# Substitutions in a nanobody designed against conoporin

The target was conoporin from the freshwater mussel family Unionidae, possibly a single domain of the protein. The site was a tyrosine-rich patch formed by a short helix, nearby loops and part of a strand.

Target sequence: MDRPLAFLLGYLVVEAAFHYTLAEMTVAAIVSAAASTVSAGSTLTGTTLSNLMKNDYRVNCGIEVENWTRFILAYPVVKIAAGALSIPPGNILPSKREAMVARKTSDSATGTSGTVSWLIEGQSRRIVVMWSAPYDFNFYSNWLGVGITSRGETFNAQGNSWFYQMYYGSNSRSLGFSRSEYYWESNPVIYQDDLIQLSATMSTGHQAQVKMTVRPINASDLATPIKAILKY

Starting nanobody: DVQLVESGGGLVQAGGSLRLSCAASGFTFRDLVDYWGRQAPGKGREWVSFILSDGSYIAYASSVKGRFTISRDNAKNTLYLQMNNLKPEDTALYYCAKVLRDKRRRFTSWGQGTQVTVSS

Predicted structure:
């Protein structure tokens, strides 16, 4: 009789390890399915992010976003803290990849920085990407932030307040985020809530390429082509 | 070492005003941003307002815009928050923060906070 508790604990430990292994395999399957089904949207038809970034500016930041969810990422808002847009963002349909490009300010030693956000249509929150691509690497480096607003916070912040919060500050009740310096590393910056996970990387040079995926927490929220591969 | 000390908190009736101060002392580093945050009991932190060190940009949370004013006195090395038309929902521990740079190192220094309580 004294062994039932030890057996139950052993069973729970094995079951927990089994679930952990299955969860990792499930994410890998989603990544593989997305790789075979996510396709270029209108900004990337017949081209690449690298080609979109070909211009005469020493500093560019190209942002490529893959939407793995069934939700439209809609109504983009850009707030430029430094520089200007070369290619504006658009809506990102389920299973599509879209891009935008920002560039340095003309005739100045100033790179590009700002935020772009999209409404997750029907879900009462925005995703937010913060970039900083400096002109001068002696004191500065590339920085990337990714965040999600609290449920009910559907409007973009006034002015550049999200840029300064995400670049300098900390999380708040209205906006949660993660940020990383891209000096040596290429590890992704990751932030998630109950609905989605954001995962993004940024290259370390002046032709900065940001690549982000928007993955749902629940497989039922995957874009239809991705679910079809996985037989959900 | 940079030390930040907030003062000016207290108990005030709704509709009242308070002026918070944040005195900075310690080693001189390159100043980037000063900001005020707050934390109410049982709630997460909120960013209230910030000011770039050169004064070129000021921002406010929507909940305080038009009622609160951030400022600095560089001669006294002091950050201020003028809070007008206070509401019970403004009740929180208010803290200042200073974002600094030493060569390539960027870091934030925090105050311990000053309590503001707004009674109805």
């Amino acid at each position: 009789m004294d062994r039932p508790l030890a057996f139950l604990l052993g069973y729970l430990v094995v079951e927990a390890a089994f679930h952990y292994t299955l969860a990792e395999m499930t994410v890998a399957a989603i990544v593989s399915a997305a790789a075979s089904t996510v396709s270029a949207g209108s900004t990337l038809t017949g081209t690449t992010l690298s080609n979109l970034m070909k211009n005469d500016y020493r500093v560019n930041c190209g942002i490529e976003v893959e939407n793995w969810t069934r939700f439209i990422l809609a109504y983009p808002v850009v707030k430029i803290a430094a520089g200007a847009l070369s290619i504006p963002p658009g809506n990102i349909l389920p299973s599509k990849r879209e891009a935008m490009v920002a560039r340095k300010t003309s005739d100045s030693a100033t790179g590009t920085s700002g935020t772009v956000s999209w409404l997750i249509e029907g879900q009462s929150r925005r995703i937010v990407v913060m970039w900083s691509a400096p002109y001068d690497f002696n004191f500065y480096s590339n920085w990337l932030g990714v965040g999600i607003t609290s449920r009910g916070e559907t409007f973009n912040a006034q002015g550049n307040s999200w840029f300064y919060q995400m670049y300098y500050g900390s999380n708040s009740r209205s906006l949660g985020f993660s940020r990383s310096e891209y000096y040596w590393e290429s590890n992704p910056v990751i932030y998630q809530d109950d609905l989605i996970q954001l995962s993004a990387t940024m290259s370390t040079g002046h032709q900065a390429q940001v690549k982000m995926t928007v993955r749902p927490i629940n497989a039922s929220d995957l874009a239809t082509p991705i679910k079809a591969i996985l037989k959900y | 070492d940079v030390q930040l000390v907030e003062s000016g908190g207290g108990l005030v009736q709704a509709g009242g005003s308070l002026r918070l101060s944040c005195a900075a002392s310690g080693f001189t580093f390159r100043d980037l941003v000063d900001y005020w945050g707050r934390q109410a009991p049982g709630k997460g932190r909120e960013w209230v307002s910030f000011i770039l060190s050169d004064g070129s940009y000021i921002a406010y949370a929507s909940s305080v815009k038009g009622r609160f004013t951030i400022s600095r006195d560089n001669a006294k090395n002091t950050l201020y928050l003028q809070m007008n038309n206070l509401k019970p929902e403004d009740t929180a521990l208010y803290y200042c923060a200073k974002v600094l740079r030493d060569k390539r190192r960027r870091f934030t220094s925090w105050g311990q906070g000053t309590q503001v309580t707004v009674s109805s």

Residues are numbered sequentially along each chain, not by an antibody scheme. All structures and binding effects described here were computed, and none was measured.

At the start, the nanobody's CDR2 lay against target S161 and Y164, while CDR1 and CDR3 converged on target Y168. CDR3 also reached the loop around target Y140. Each variant was made from, and compared with, the best design so far, called the parent.

## 1. L32E and V33A

Together, L32E and V33A in CDR1 were predicted to improve binding. Both positions still rested against target Y168, but E32 added a hydrogen bond to it, which a leucine side chain cannot make. Nanobody F50 also reached Y168, and R104 gained contact with target S141 and a hydrogen bond to target Y183. This variant could not separate the two substitutions, and both were carried forward.

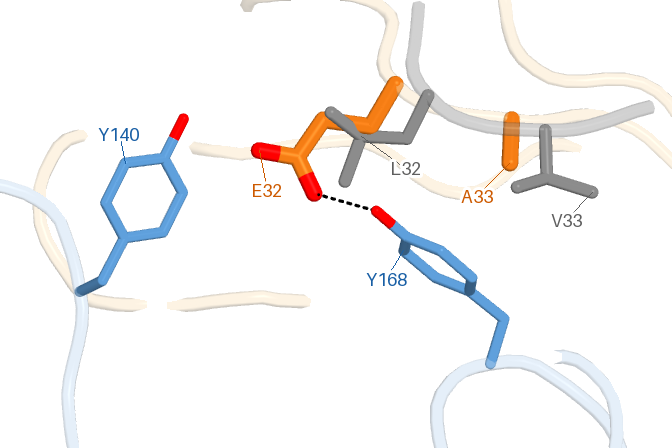
L32E and V33A beside target Y140 and Y168, with old side chains in gray, new ones in orange and target residues in blue. Dashes in these pictures mark polar contacts in a single prediction; the text follows the consensus of the predictions, so the two can differ.

## 2. R106M

The CDR3 variant R106M scored above the parent. Arginine had lain against target W143, Y167 and Y168 and hydrogen-bonded to the Y167 backbone, but its positive charge sat near target R179. Methionine kept the aromatic contacts without the charge. Relief of repulsion probably outweighed losing that bond and another between nanobody R101 and the target F139 backbone. M106 was kept.

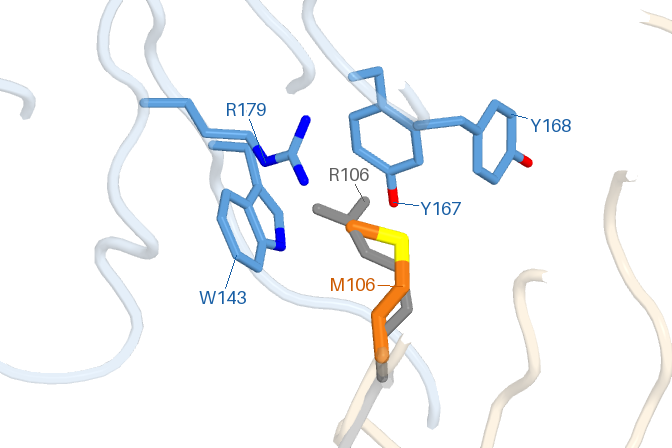
R106M with target W143, Y167, Y168 and R179.

## 3. F50Y, V99Y and M106A

With F50Y in CDR2 and V99Y and M106A in CDR3, the nanobody was predicted to bind far more weakly. The original residues all touched target Y168. No reliable pose emerged, so crowding by the tyrosines and a cavity left by alanine were only possible explanations. The parent was retained.

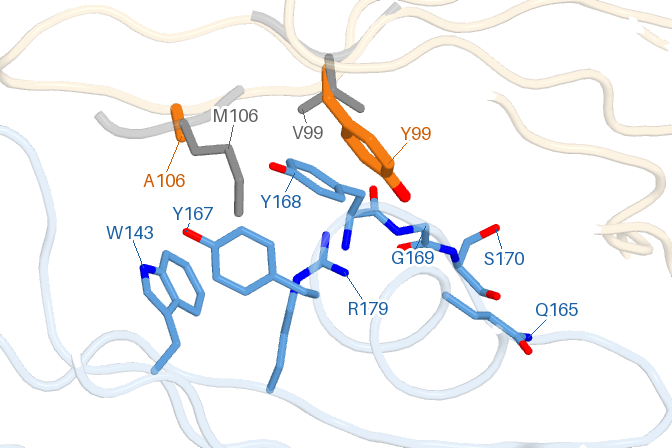
M106A and V99Y laid onto the parent's pose, near target W143, Y167 and Y168.

## 4. Y35T, Y57T and T108Y

Combining Y35T, Y57T and T108Y, one in each CDR, gave a variant that scored far below the parent. Nanobody Y57 had packed along target N160, S161 and Y164 and hydrogen-bonded to the backbone of the first two. The shorter threonine reached only Y164. Nanobody position 35 lost target G169, and L52 lost target Y164. Closer contact between the new Y108 and target Y168 apparently did not compensate, and none of the substitutions was kept.

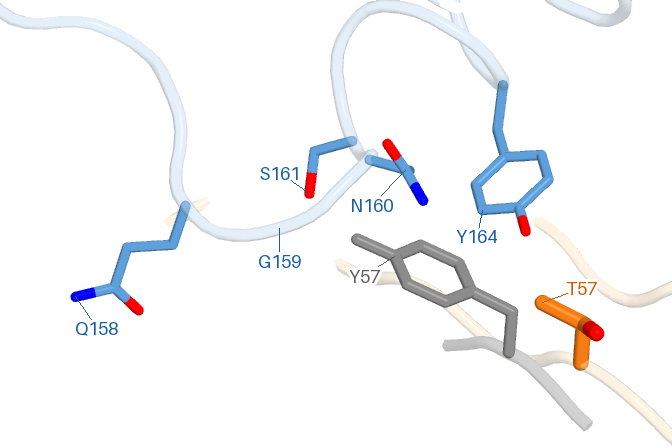
Y57T beside target N160, S161 and Y164.

## 5. D102E

D102E in CDR3 left predicted binding about the same. Neither side chain contacted the target consistently, so lengthening the acid while preserving its charge probably had little to alter. D102 stayed.

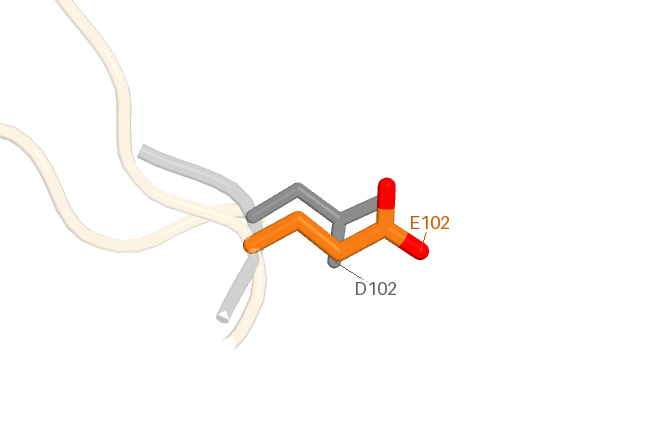
D102E, with no target residue close enough to show.

## 6. K103R

The CDR3 variant K103R scored about level with the parent. Lysine grazed target F139, and arginine grazed N138 and F139, keeping the positive charge without forming a firm contact. The parent was unchanged.

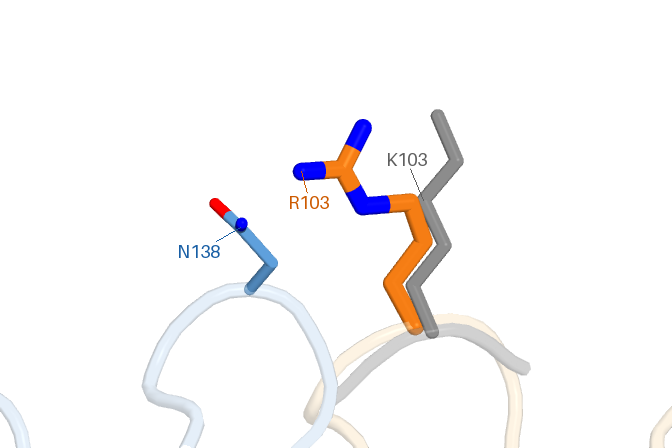
K103R near target N138.

## 7. F50P and R104S

F50P with R104S made the nanobody much less likely to bind, by the model. Nanobody F50 had lain against target Y164 and Y168. R104 in CDR3 had stretched across target F139, Y140 and Y183, hydrogen-bonding to Y183 and the F137 backbone. The variant could not be placed with confidence and was dropped. Serine may have been too short for that network, or proline may have distorted the strand carrying it.

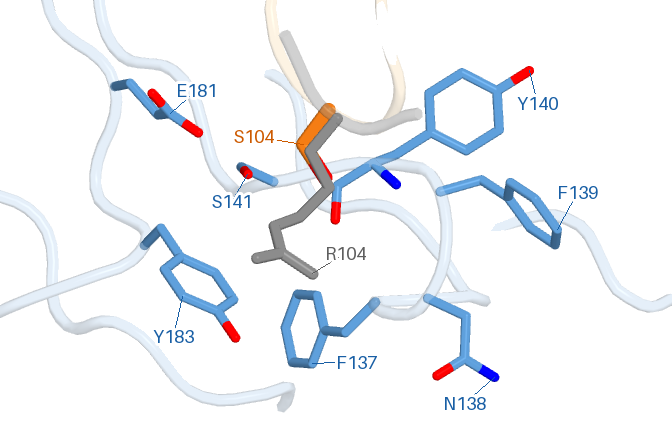
R104S laid onto the parent's pose, among target F137, F139, Y140 and Y183.

## 8. E32L, K103R and M106R

The combination of E32L, K103R and M106R was predicted to impair binding greatly. Leucine gave up the hydrogen bond to target Y168. R106 regained its bond to the target Y167 backbone but again placed positive charge near target R179, while nanobody R101 lost its bond to Y167. Because K103R alone had been neutral, the two reversions were the likelier causes. The parent stood.

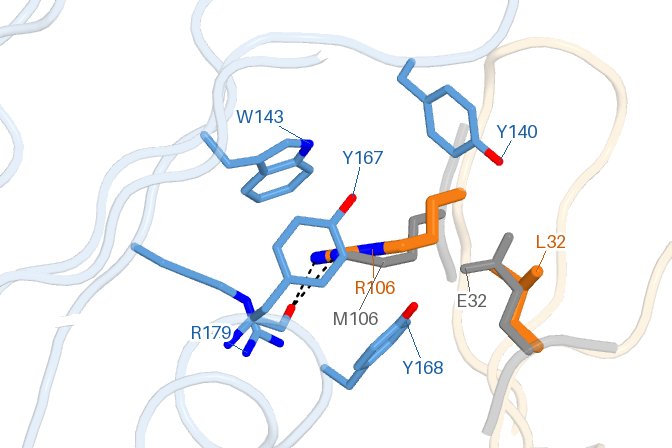
M106R and E32L with target W143, Y167, Y168 and R179.

## 9. Y35L

Y35L in CDR1 scored far below the parent. Tyrosine had rested on target G169, where the absence of a side chain lets a flat ring approach the backbone. Leucine may have filled that space poorly in this parent, but without a trustworthy pose the contacts could not show it. Y35 remained.

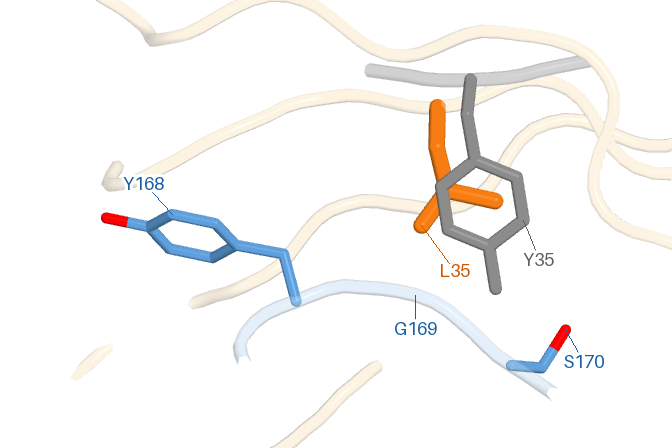
Y35L beside target Y168, G169 and S170.

## 10. F50Y, R101F and K103F

A variant carrying F50Y, R101F and K103F was predicted to bind much more weakly. Its pose was uncertain. In the parent, nanobody R101 lay against target Y140 and hydrogen-bonded to target Y167, a bond phenylalanine cannot form. F50Y had now appeared in two rejected variants, but never alone, so its share was unknown.

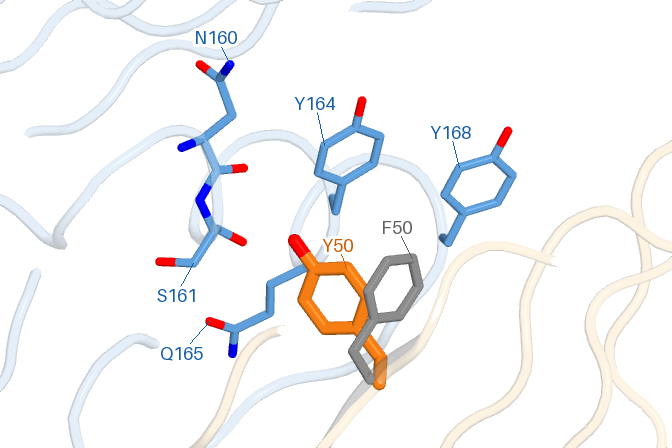
F50Y laid onto the parent's pose, near target Y164, Q165 and Y168.

## 11. I58T

I58T in CDR2 was predicted to make binding tighter. Neither residue made lasting contact with the target, so the contacts did not explain the gain. An indirect effect on its interface neighbours, nanobody Y57 and A59, was possible. This variant became the parent.

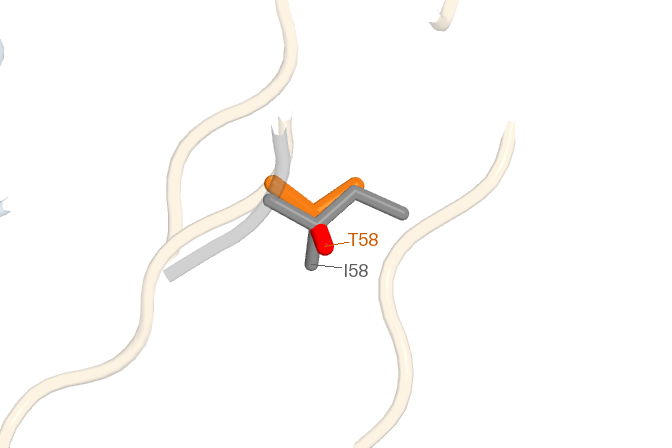
I58T, with no target residue near enough to draw.

## 12. E32L

On its own, E32L was predicted to impair binding severely. Leucine still touched target Y168 but could not hydrogen-bond to it. Nanobody Y57 and R104 also lost packing against target N160 and Y140, respectively, although R101 regained a bond to the target F139 backbone. This isolated the value of glutamate and suggested that Y168 favored a polar partner as well as cover for its ring. E32 was retained.

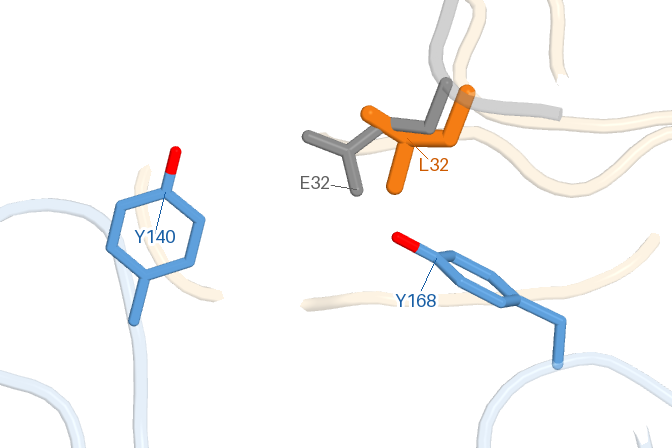
E32L beside target Y140 and Y168.

## 13. Y35L, F50V and K103R

Y35L, F50V and K103R together scored above the parent. L35 lay against target Y168 as well as G169, the smaller V50 left Y168 and only brushed target Y164, and R103 stayed peripheral. Nanobody framework residue W47 gained contact with target S170.

Y35L alone had fared very badly, so its effect depended on context. Shrinking position 50 may have let leucine settle against the helix, although K103R and the inherited T58 also distinguished this variant from that one. All three substitutions were carried forward.

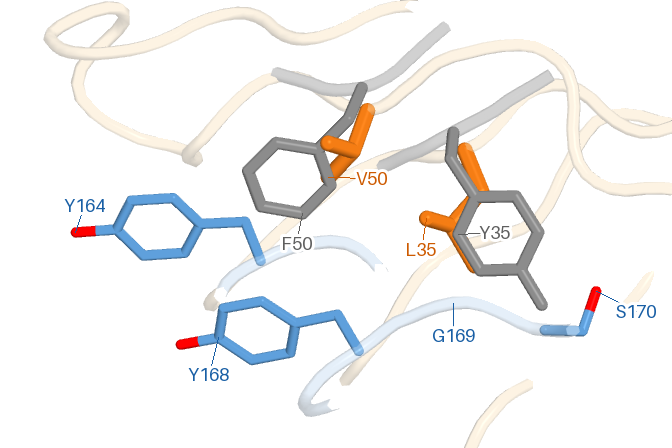
Y35L and F50V with target Y164, Y168, G169 and S170.

## 14. R104M

R104M left the nanobody far less likely to bind, by the model. Arginine had spanned target F139, Y140 and Y183 and hydrogen-bonded to Y183, whereas methionine kept only Y140. The exchange that had helped at position 106 thus hurt here, probably because arginine's flat, hydrogen-bonding tip suited this aromatic cluster. R104 stayed.

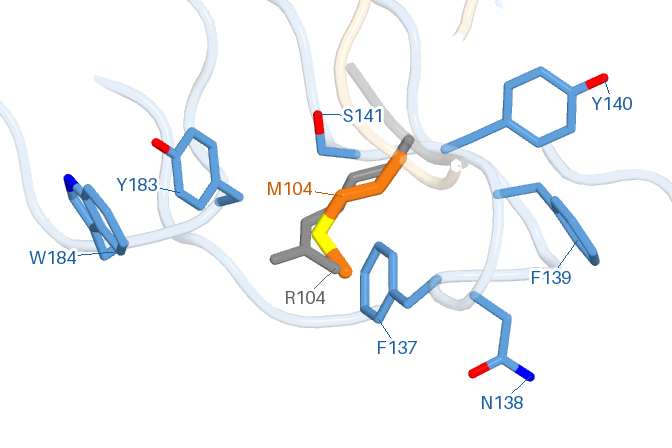
R104M among target F139, Y140 and Y183.

## The final design

Variant 13 was the best overall and scored far above the starting nanobody. It carried L32E, V33A, Y35L, F50V, I58T, K103R and R106M.

Final sequence: DVQLVESGGGLVQAGGSLRLSCAASGFTFRDEADLWGRQAPGKGREWVSVILSDGSYTAYASSVKGRFTISRDNAKNTLYLQMNNLKPEDTALYYCAKVLRDRRRMFTSWGQGTQVTVSS

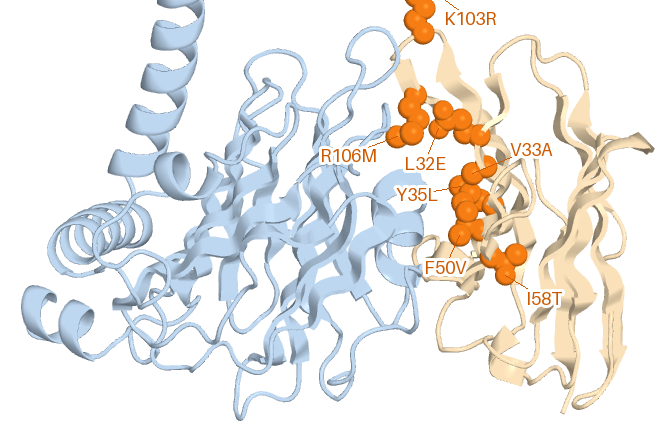
The final complex, with the target in pale blue, the nanobody in pale orange and side chains that differ from the start as orange spheres.

## What the predictions favored

The predictions favored a binder that surrounded target Y168 with nonpolar side chains, here A33, L35, L52, V99 and M106, and offered it a hydrogen bond from E32. At binder position 106, uncharged methionine suited target W143 and Y167. At position 104, arginine suited target F139, Y140 and Y183. Binder Y57 and R101 added hydrogen bonds along the helix, and framework E46 formed a salt bridge with target R173, though none of these was tested alone.

The predictions argued against leucine at binder position 32, positive charge near target R179, and removing the arginine at 104. Binder positions 35 and 50 were best considered together, since leucine at 35 was favored only in a combination that included valine at 50.